Client: The target is an HD domain-containing protein from Gammaproteobacteria: MNQTTPPVLLSTEERQAVLEHTTGCFALPPHSPHGPDHWHRVRHNGLLLAETTGANPRVIELFAFFHDSCRETDGWDIEHGPRGADLALAAFTKGRLPASQAELDLLVVACQGHTVERSHADPTIATCWDADRLDLPRVGITVNPDYLCTTAARDPQVIAAAEARAKSREPRFPE

The starting minibinder is: MKTPFEKFLEELEKLAKKYSPSEVKEKAKKLLEEGIDGLDADVVILMILEDFVKALEEERKKQ

Predicted complex (target, then binder):
Amino acid sequence: MNQTTPPVLLSTEERQAVLEHTTGCFALPPHSPHGPDHWHRVRHNGLLLAETTGANPRVIELFAFFHDSCRETDGWDIEHGPRGADLALAAFTKGRLPASQAELDLLVVACQGHTVERSHADPTIATCWDADRLDLPRVGITVNPDYLCTTAARDPQVIAAAEARAKSREPRFPE
Amino acid sequence: MKTPFEKFLEELEKLAKKYSPSEVKEKAKKLLEEGIDGLDADVVILMILEDFVKALEEERKKQ
Repeated sequence: MNQTTPPVLLSTEERQAVLEHTTGCFALPPHSPHGPDHWHRVRHNGLLLAETTGANPRVIELFAFFHDSCRETDGWDIEHGPRGADLALAAFTKGRLPASQAELDLLVVACQGHTVERSHADPTIATCWDADRLDLPRVGITVNPDYLCTTAARDPQVIAAAEARAKSREPRFPE
Repeated sequence: MKTPFEKFLEELEKLAKKYSPSEVKEKAKKLLEEGIDGLDADVVILMILEDFVKALEEERKKQ
């Protein structure tokens, strides 16, 4: 009989390994608006939302690090979603992704759809997409609550705090 | 100075003055696919375009 464990954040070692892998695959300059500083803000936004939405925090962290990791340009590149999902699947197949099969399935859908889908019924996937959309002010796009999936993300205080982080001139997050 | 997103919104308004809603949709999608310097290709941009075209269609039905 297998013991169940509650969903938990990546360990420090797991997080570092995932970040090393995804940053190693990231082809754009370090200061790209789609690079690691963005990933850390998406992680922050998503973990905050998960307190209310019940989203799986492990999937949120993995989404944050994989979703833009395979961008080829800062411009039009809607296929980077499927490429990010493929990177996660490859890591899983090699035994290097710290995720269960169920968590991988959510991660793949979240990455594939984040470039093209308006909304999703699954709270983990919806939270991932809102976490990403809350960081749009980094590229000059005002967050519109109508384009968010979850009630938690539509909270004006949540939006304002996320916009402040996205526009911050603070040093980049450690990798 | 105007952000790439603000420039995109201005282009939508220019197209709306010259073309039908369906032509605006087609031309704006081609503009996004060809690339706008500095503009992120985000699903929210596509949602904004869809909603803009719907609003234009409704506005023209009232005229």

Consultant: All structures and binding effects here are computed, so they are plausible estimates rather than measurements.

Client: Would changing the binder's glutamate 33 to tyrosine and isoleucine 45 to valine make predicted binding worse or better?

Consultant: Neither. Tyr33 rests against the target's Trp76, as glutamate does, while the shorter Val45 in helix 3 only grazes the target's Ile141. The starting design remains the current lead.

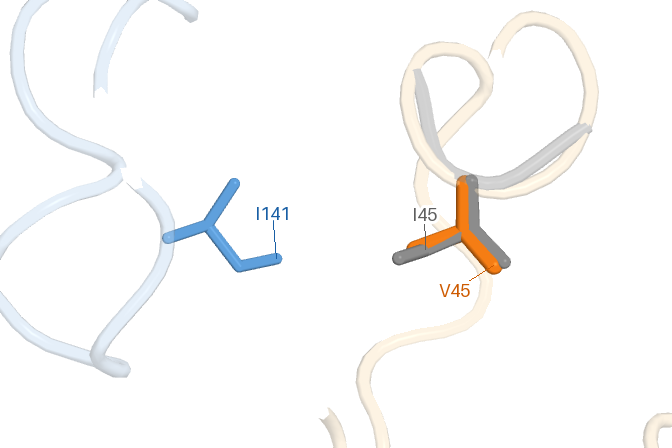
Isoleucine 45 to valine beside target Ile141, with the old side chain gray, the new one orange and target residues blue. Dashes in these pictures mark polar contacts in a single prediction; the discussion ignores those that don't recur across predictions.

Client: Compared with the current lead, does leucine 32 to glutamine improve predicted binding?

Consultant: No, it is on a par. Both side chains reach from helix 2 to the target's Trp76, so this contact seems to tolerate a polar residue.

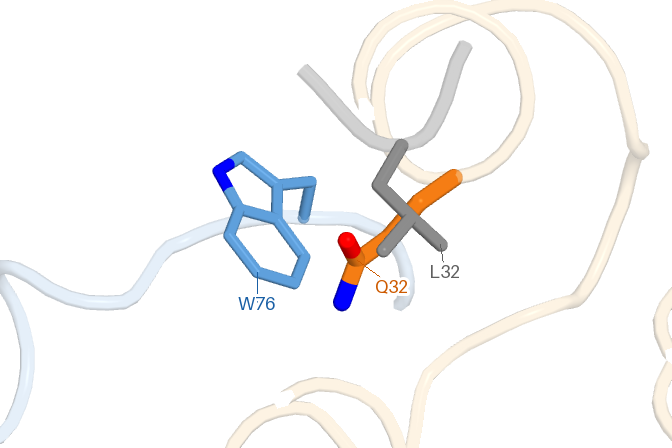
Leucine 32 to glutamine beside target Trp76.

Client: Describe the predicted affinity after alanine 28 to glycine.

Consultant: It holds steady. Neither residue at this helix 2 position makes lasting contact with the target.

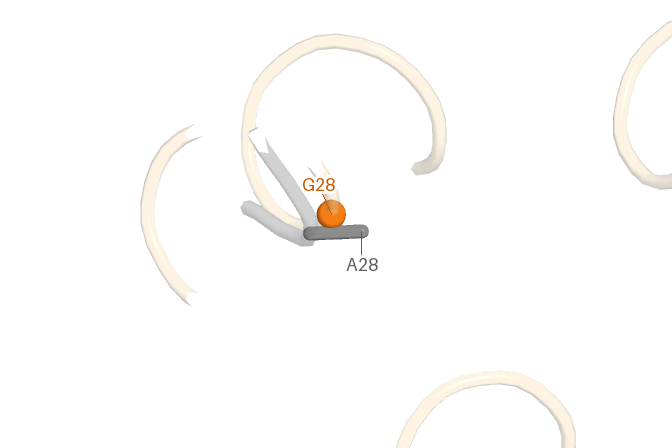
Alanine 28 to glycine, with no target residue close enough to draw.

Client: Tell me whether aspartate 42 to tryptophan affects modelled binding.

Consultant: It seems to: binding weakens. The binder's Asp42, in the loop before helix 3, sits near a like charge, the target's Asp132. Tryptophan removes that pairing and lies against the target's Trp76 and Ile78, but its bulk may suit the loop poorly.

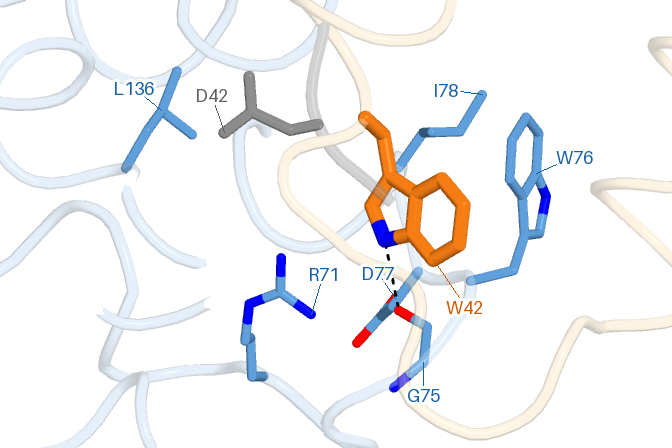
Aspartate 42 to tryptophan, with target Arg71, Trp76, Ile78 and Leu136.

Client: Would leucine 46 to methionine be expected to hurt or help?

Consultant: Neither. Both are hydrophobic and similar in size, and both meet the target's Trp76 from helix 3.

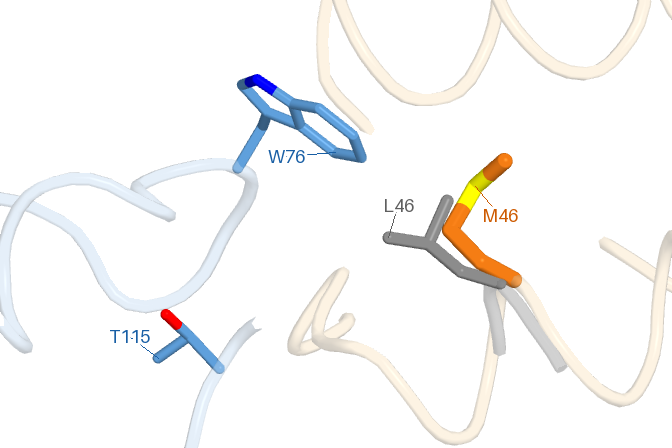
Leucine 46 to methionine, with target Trp76 and Thr115.

Client: Does glutamate 33 to lysine with glutamate 50 to arginine improve on the current lead?

Consultant: No, predicted binding declines sharply, and the variant cannot be placed reliably. In the lead, Glu33 touches the target's Trp76 and Glu50 forms a salt bridge with its Arg118. Arginine facing arginine could repel, though either change may contribute.

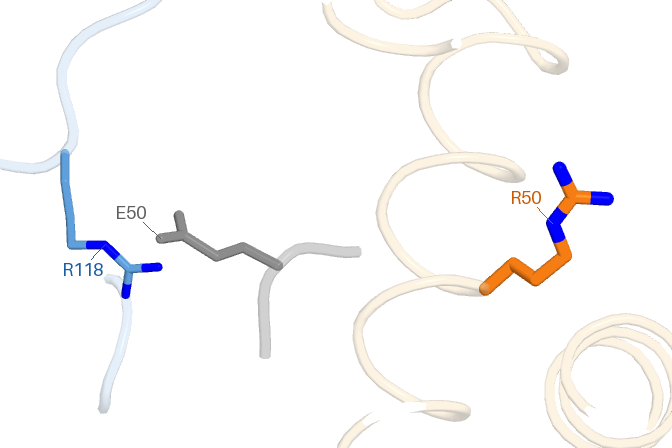
Glutamate 50 to arginine, laid onto the earlier design's pose beside target Arg118.

Client: What happens to predicted affinity with valine 44 to tryptophan and methionine 47 to tryptophan?

Consultant: It falls steeply, with no trustworthy binding arrangement. The lead's Val44 nestles against the target's Arg133, Leu136 and Tyr147, and Met47 against its Arg118 and Tyr147. This face of helix 3 probably lacks room for both large rings.

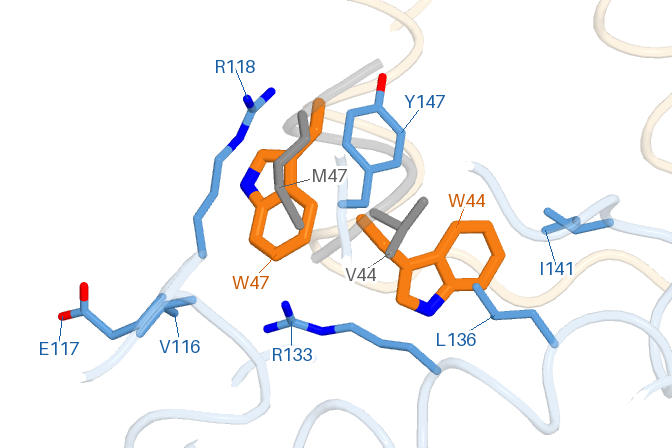
Valine 44 and methionine 47 to tryptophan, with target Arg118, Arg133, Leu136 and Tyr147.

Client: Does valine 43 to tyrosine with methionine 47 to tyrosine affect modelled binding?

Consultant: It seems to: binding weakens greatly, and the placement is uncertain. The lead's Val43 fits against the target's Thr115 and Val116. Crowding is again plausible, but neither tyrosine can be singled out.

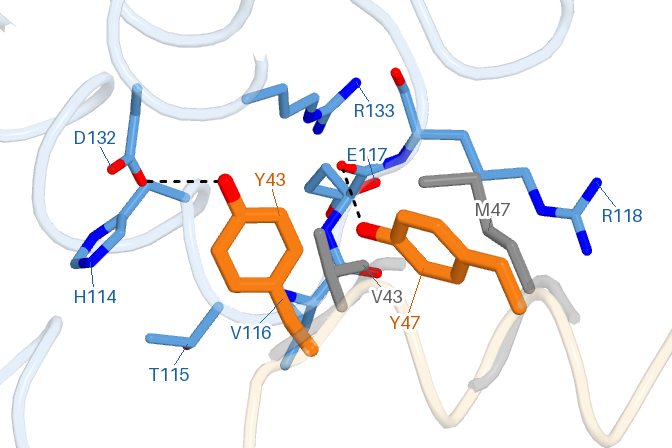
Valine 43 and methionine 47 to tyrosine, with target Thr115, Val116 and Arg118.

Client: Would aspartate 40 to threonine make predicted binding worse or better?

Consultant: Better. Like aspartate, this loop threonine hydrogen bonds to the target's His34 and touches its Val139. It adds a hydrogen bond to the backbone of target Asp74, and an uncharged hydroxyl may sit more comfortably near that acidic residue. This variant becomes the current lead.

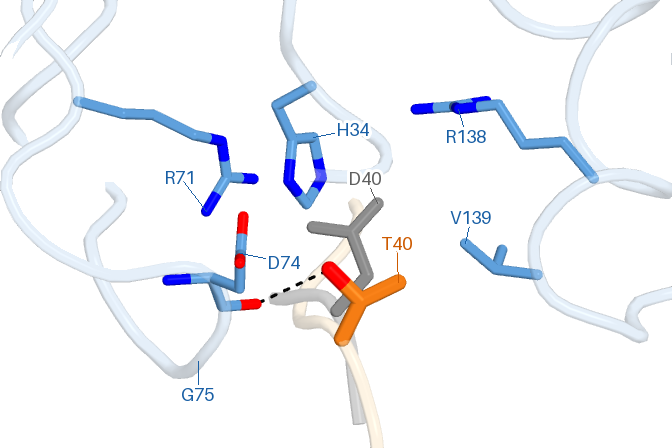
Aspartate 40 to threonine, with target His34, Asp74 and Val139.

Client: Is binding expected to improve with alanine 41 to proline?

Consultant: No, it declines sharply. The binder's Ala41 touches the target's Trp76 and makes a backbone hydrogen bond to its Arg71. Proline keeps neither, and neighboring Thr40 leaves the target's Val139. The rigid ring probably distorts the loop.

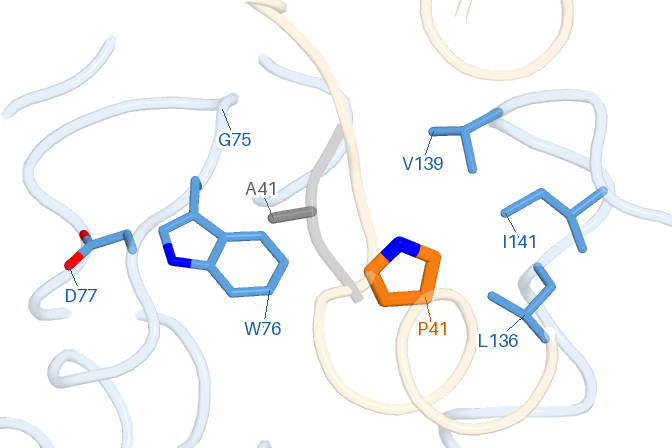
Alanine 41 to proline, with target Gly75, Trp76 and Val139.

Client: Describe the predicted affinity after phenylalanine 5 to leucine and methionine 47 to glutamine.

Consultant: It falls. Leu5 in helix 1 still meets the target's Ile141. Gln47 keeps methionine's contacts and adds a hydrogen bond to the target's Arg118, but the binder's Glu50 loses its salt bridge there. That trade may be unfavorable, or the smaller Leu5 may matter.

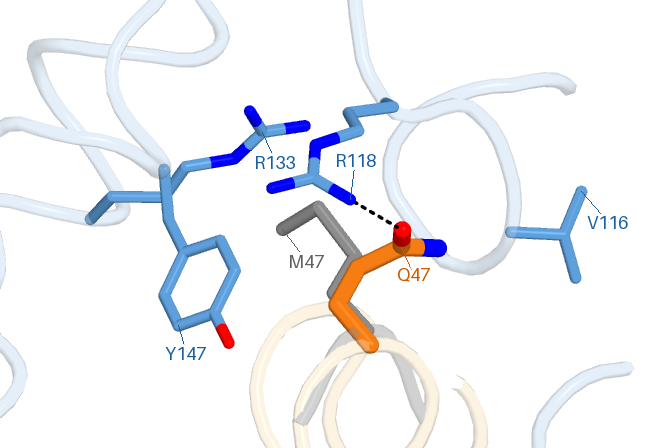
Methionine 47 to glutamine, with target Arg118 and Tyr147.

Client: Tell me whether isoleucine 48 to alanine with aspartate 51 to asparagine affects modelled binding.

Consultant: It seems to: binding weakens greatly. Ala48 still touches the target's Tyr147, with less hydrophobic surface to offer. Asn51 keeps aspartate's hydrogen bond to that tyrosine but loses the salt bridge to target Arg118. The binder's Ile45 also leaves target Ile141. Either change could be responsible.

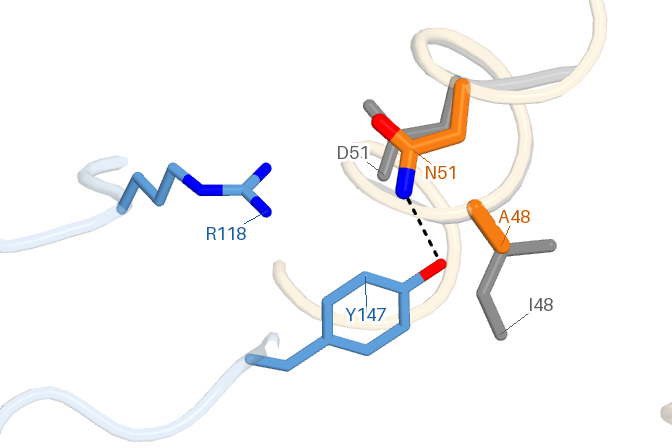
Isoleucine 48 to alanine and aspartate 51 to asparagine, with target Arg118 and Tyr147.

Client: Would aspartate 51 to tyrosine be predicted to bind worse or better?

Consultant: Much worse, with no dependable placement. The small, acidic Asp51 engages the target's Arg118 and Tyr147, a role that a bulky, neutral ring presumably cannot fill.

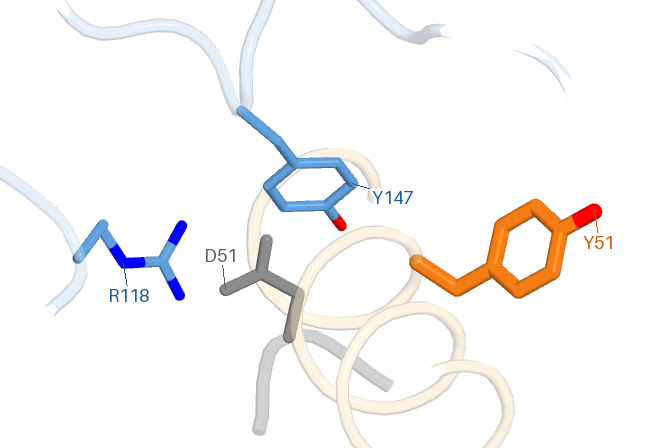
Aspartate 51 to tyrosine, laid onto the earlier design's pose beside target Arg118 and Tyr147.

Client: Does leucine 32 to glutamine with alanine 41 to aspartate improve on the current lead?

Consultant: Yes, predicted binding improves. Gln32 and Asp41 both stay against the target's Trp76, and Asp41 gains a salt bridge to its Arg71, a hydrogen bond to Thr115 and contact with Asp77. The binder's Thr40 now bonds to target Arg71, and Val43 pairs backbones with target Thr115, though some packing by binder Thr40 and Leu46 is lost. Glutamine alone made little difference earlier, so aspartate is the likelier cause. Both changes carry forward.

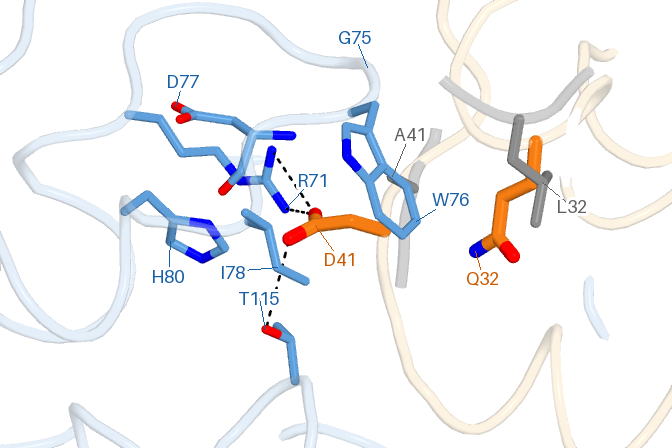
Alanine 41 to aspartate and leucine 32 to glutamine, with target Arg71, Trp76, Asp77 and Thr115.

Client: What does leucine 9 to lysine do to predicted affinity?

Consultant: It rises. Neither residue at this helix 1 position holds on to the target, and the binder's Thr40 loses its hydrogen bond to target His34, so the contacts don't explain the gain. Lys9 joins the current lead.

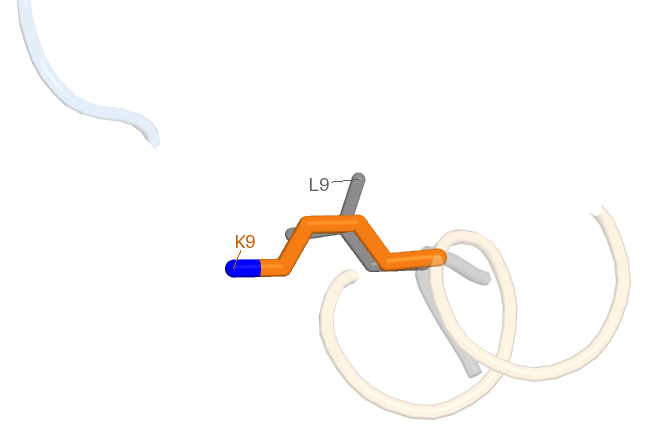
Leucine 9 to lysine, with no target residue close enough to draw.

Client: Does threonine 3 to methionine affect modelled binding?

Consultant: It doesn't appear to. Near the binder's N-terminus, methionine reaches the target's Val139 and Gly140, where threonine has no lasting contact, but brings no clear benefit.

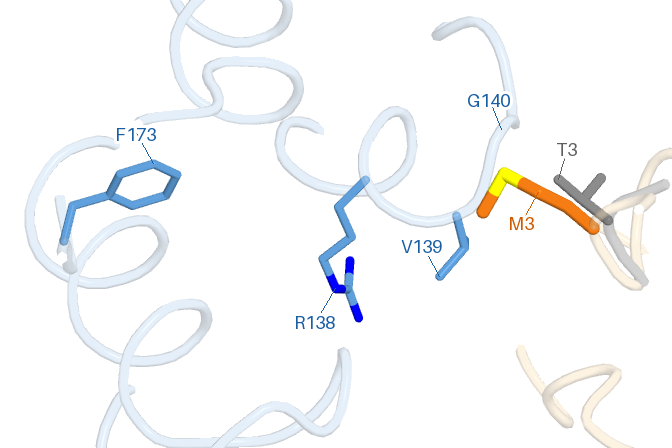
Threonine 3 to methionine, with target Val139 and Gly140.

Client: Would alanine 28 to glycine make the current lead's predicted binding worse or better?

Consultant: Neither. The position stays off the interface, although the binder's Asp41 loses touch with target Ile78. Alanine stays.

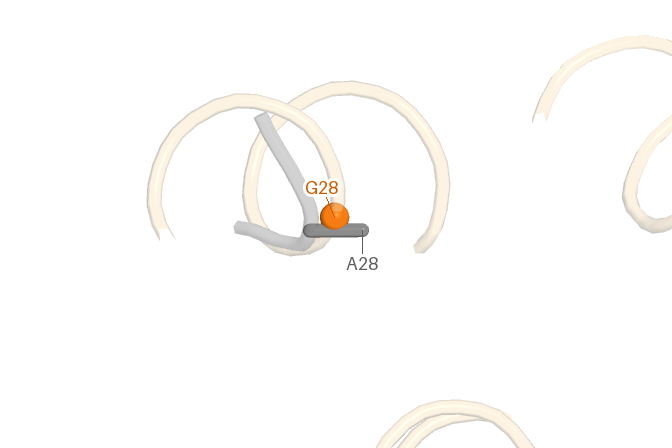
Alanine 28 to glycine, with no target residue near enough to show.

Client: Is binding expected to improve with phenylalanine 8 to tyrosine and alanine 28 to glycine?

Consultant: No, it declines sharply. Neither position steadily contacts the target. The binder's Val43 loses its backbone bond to target Thr115, although Asp51 regains its salt bridge to target Arg118. Gly28 alone is tolerated, so Tyr8 or the combination may disturb the binder's own packing.

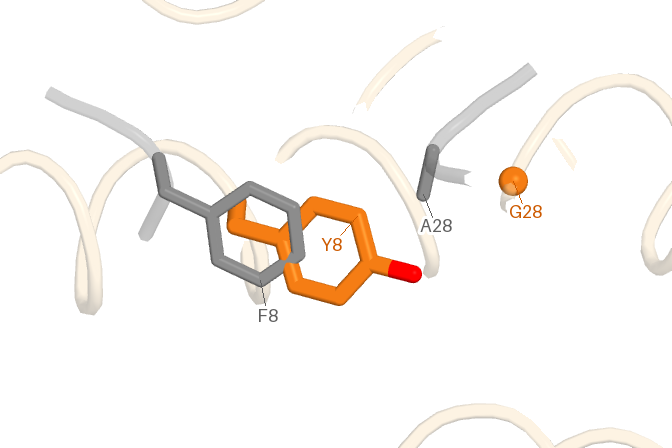
Phenylalanine 8 to tyrosine and alanine 28 to glycine, with no target residue close enough to draw.

Client: Describe the predicted affinity after leucine 39 to phenylalanine and leucine 46 to glutamate.

Consultant: It falls steeply, and the binder shifts position. Leu39 brushes the target's Asp74 to Trp76 stretch, whereas Phe39 lies against its Ile141. Binder residue 46 only grazes target Arg118 either way. The binder's Asp41 leaves target Trp76, Asp77 and Ile78 and approaches a like charge, target Asp68. That displacement probably hurts, whichever change causes it.

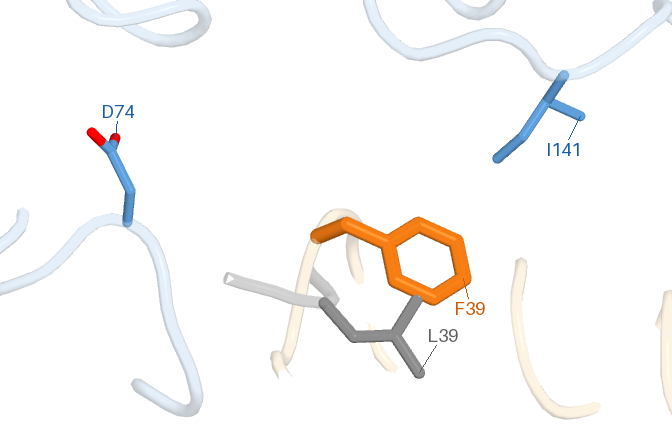
Leucine 39 to phenylalanine, with target Asp74 and Ile141.

Client: Which design is best overall?

Consultant: The current lead, carrying Lys9, Gln32, Thr40 and Asp41. It has a confidently modelled interface and is predicted to bind far better than the start: MKTPFEKFKEELEKLAKKYSPSEVKEKAKKLQEEGIDGLTDDVVILMILEDFVKALEEERKKQ

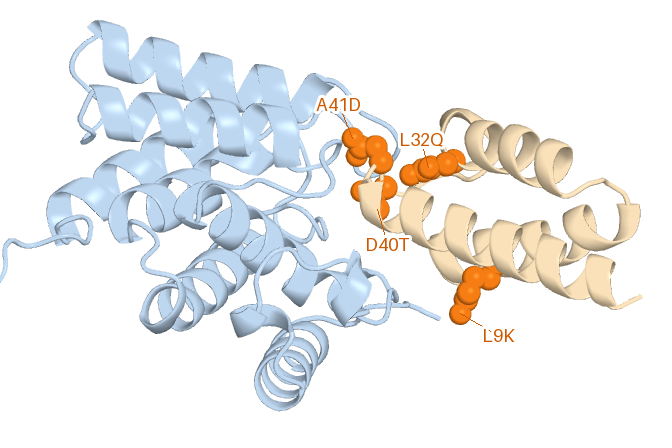
The final complex, with the target pale blue, the binder pale orange and side chains differing from the start as orange spheres.

Client: What does this target want from a binder?

Consultant: The predictions favor a loop with threonine at 40 and aspartate at 41, both engaging the target's Arg71. On helix 3, they favor compact valines at 43 and 44, with Met47 and Ile48, covering the target's Thr115, Val116, Leu136 and Tyr147. Acidic residues suit 50 and 51, facing the target's Arg118 and Tyr147. The binder's Phe5 and Ile45 provide hydrophobic cover for target Ile141, while positions 32 and 33 accept some variety beside target Trp76. Away from the interface, lysine is favored at 9.

The predictions disfavor proline at 41, tryptophan at 42, tyrosine at 51 and paired aromatic rings at 43 and 47 or 44 and 47. Paired changes also urge caution over a positive charge at 50, tyrosine at 8, and phenylalanine at 39 with glutamate at 46.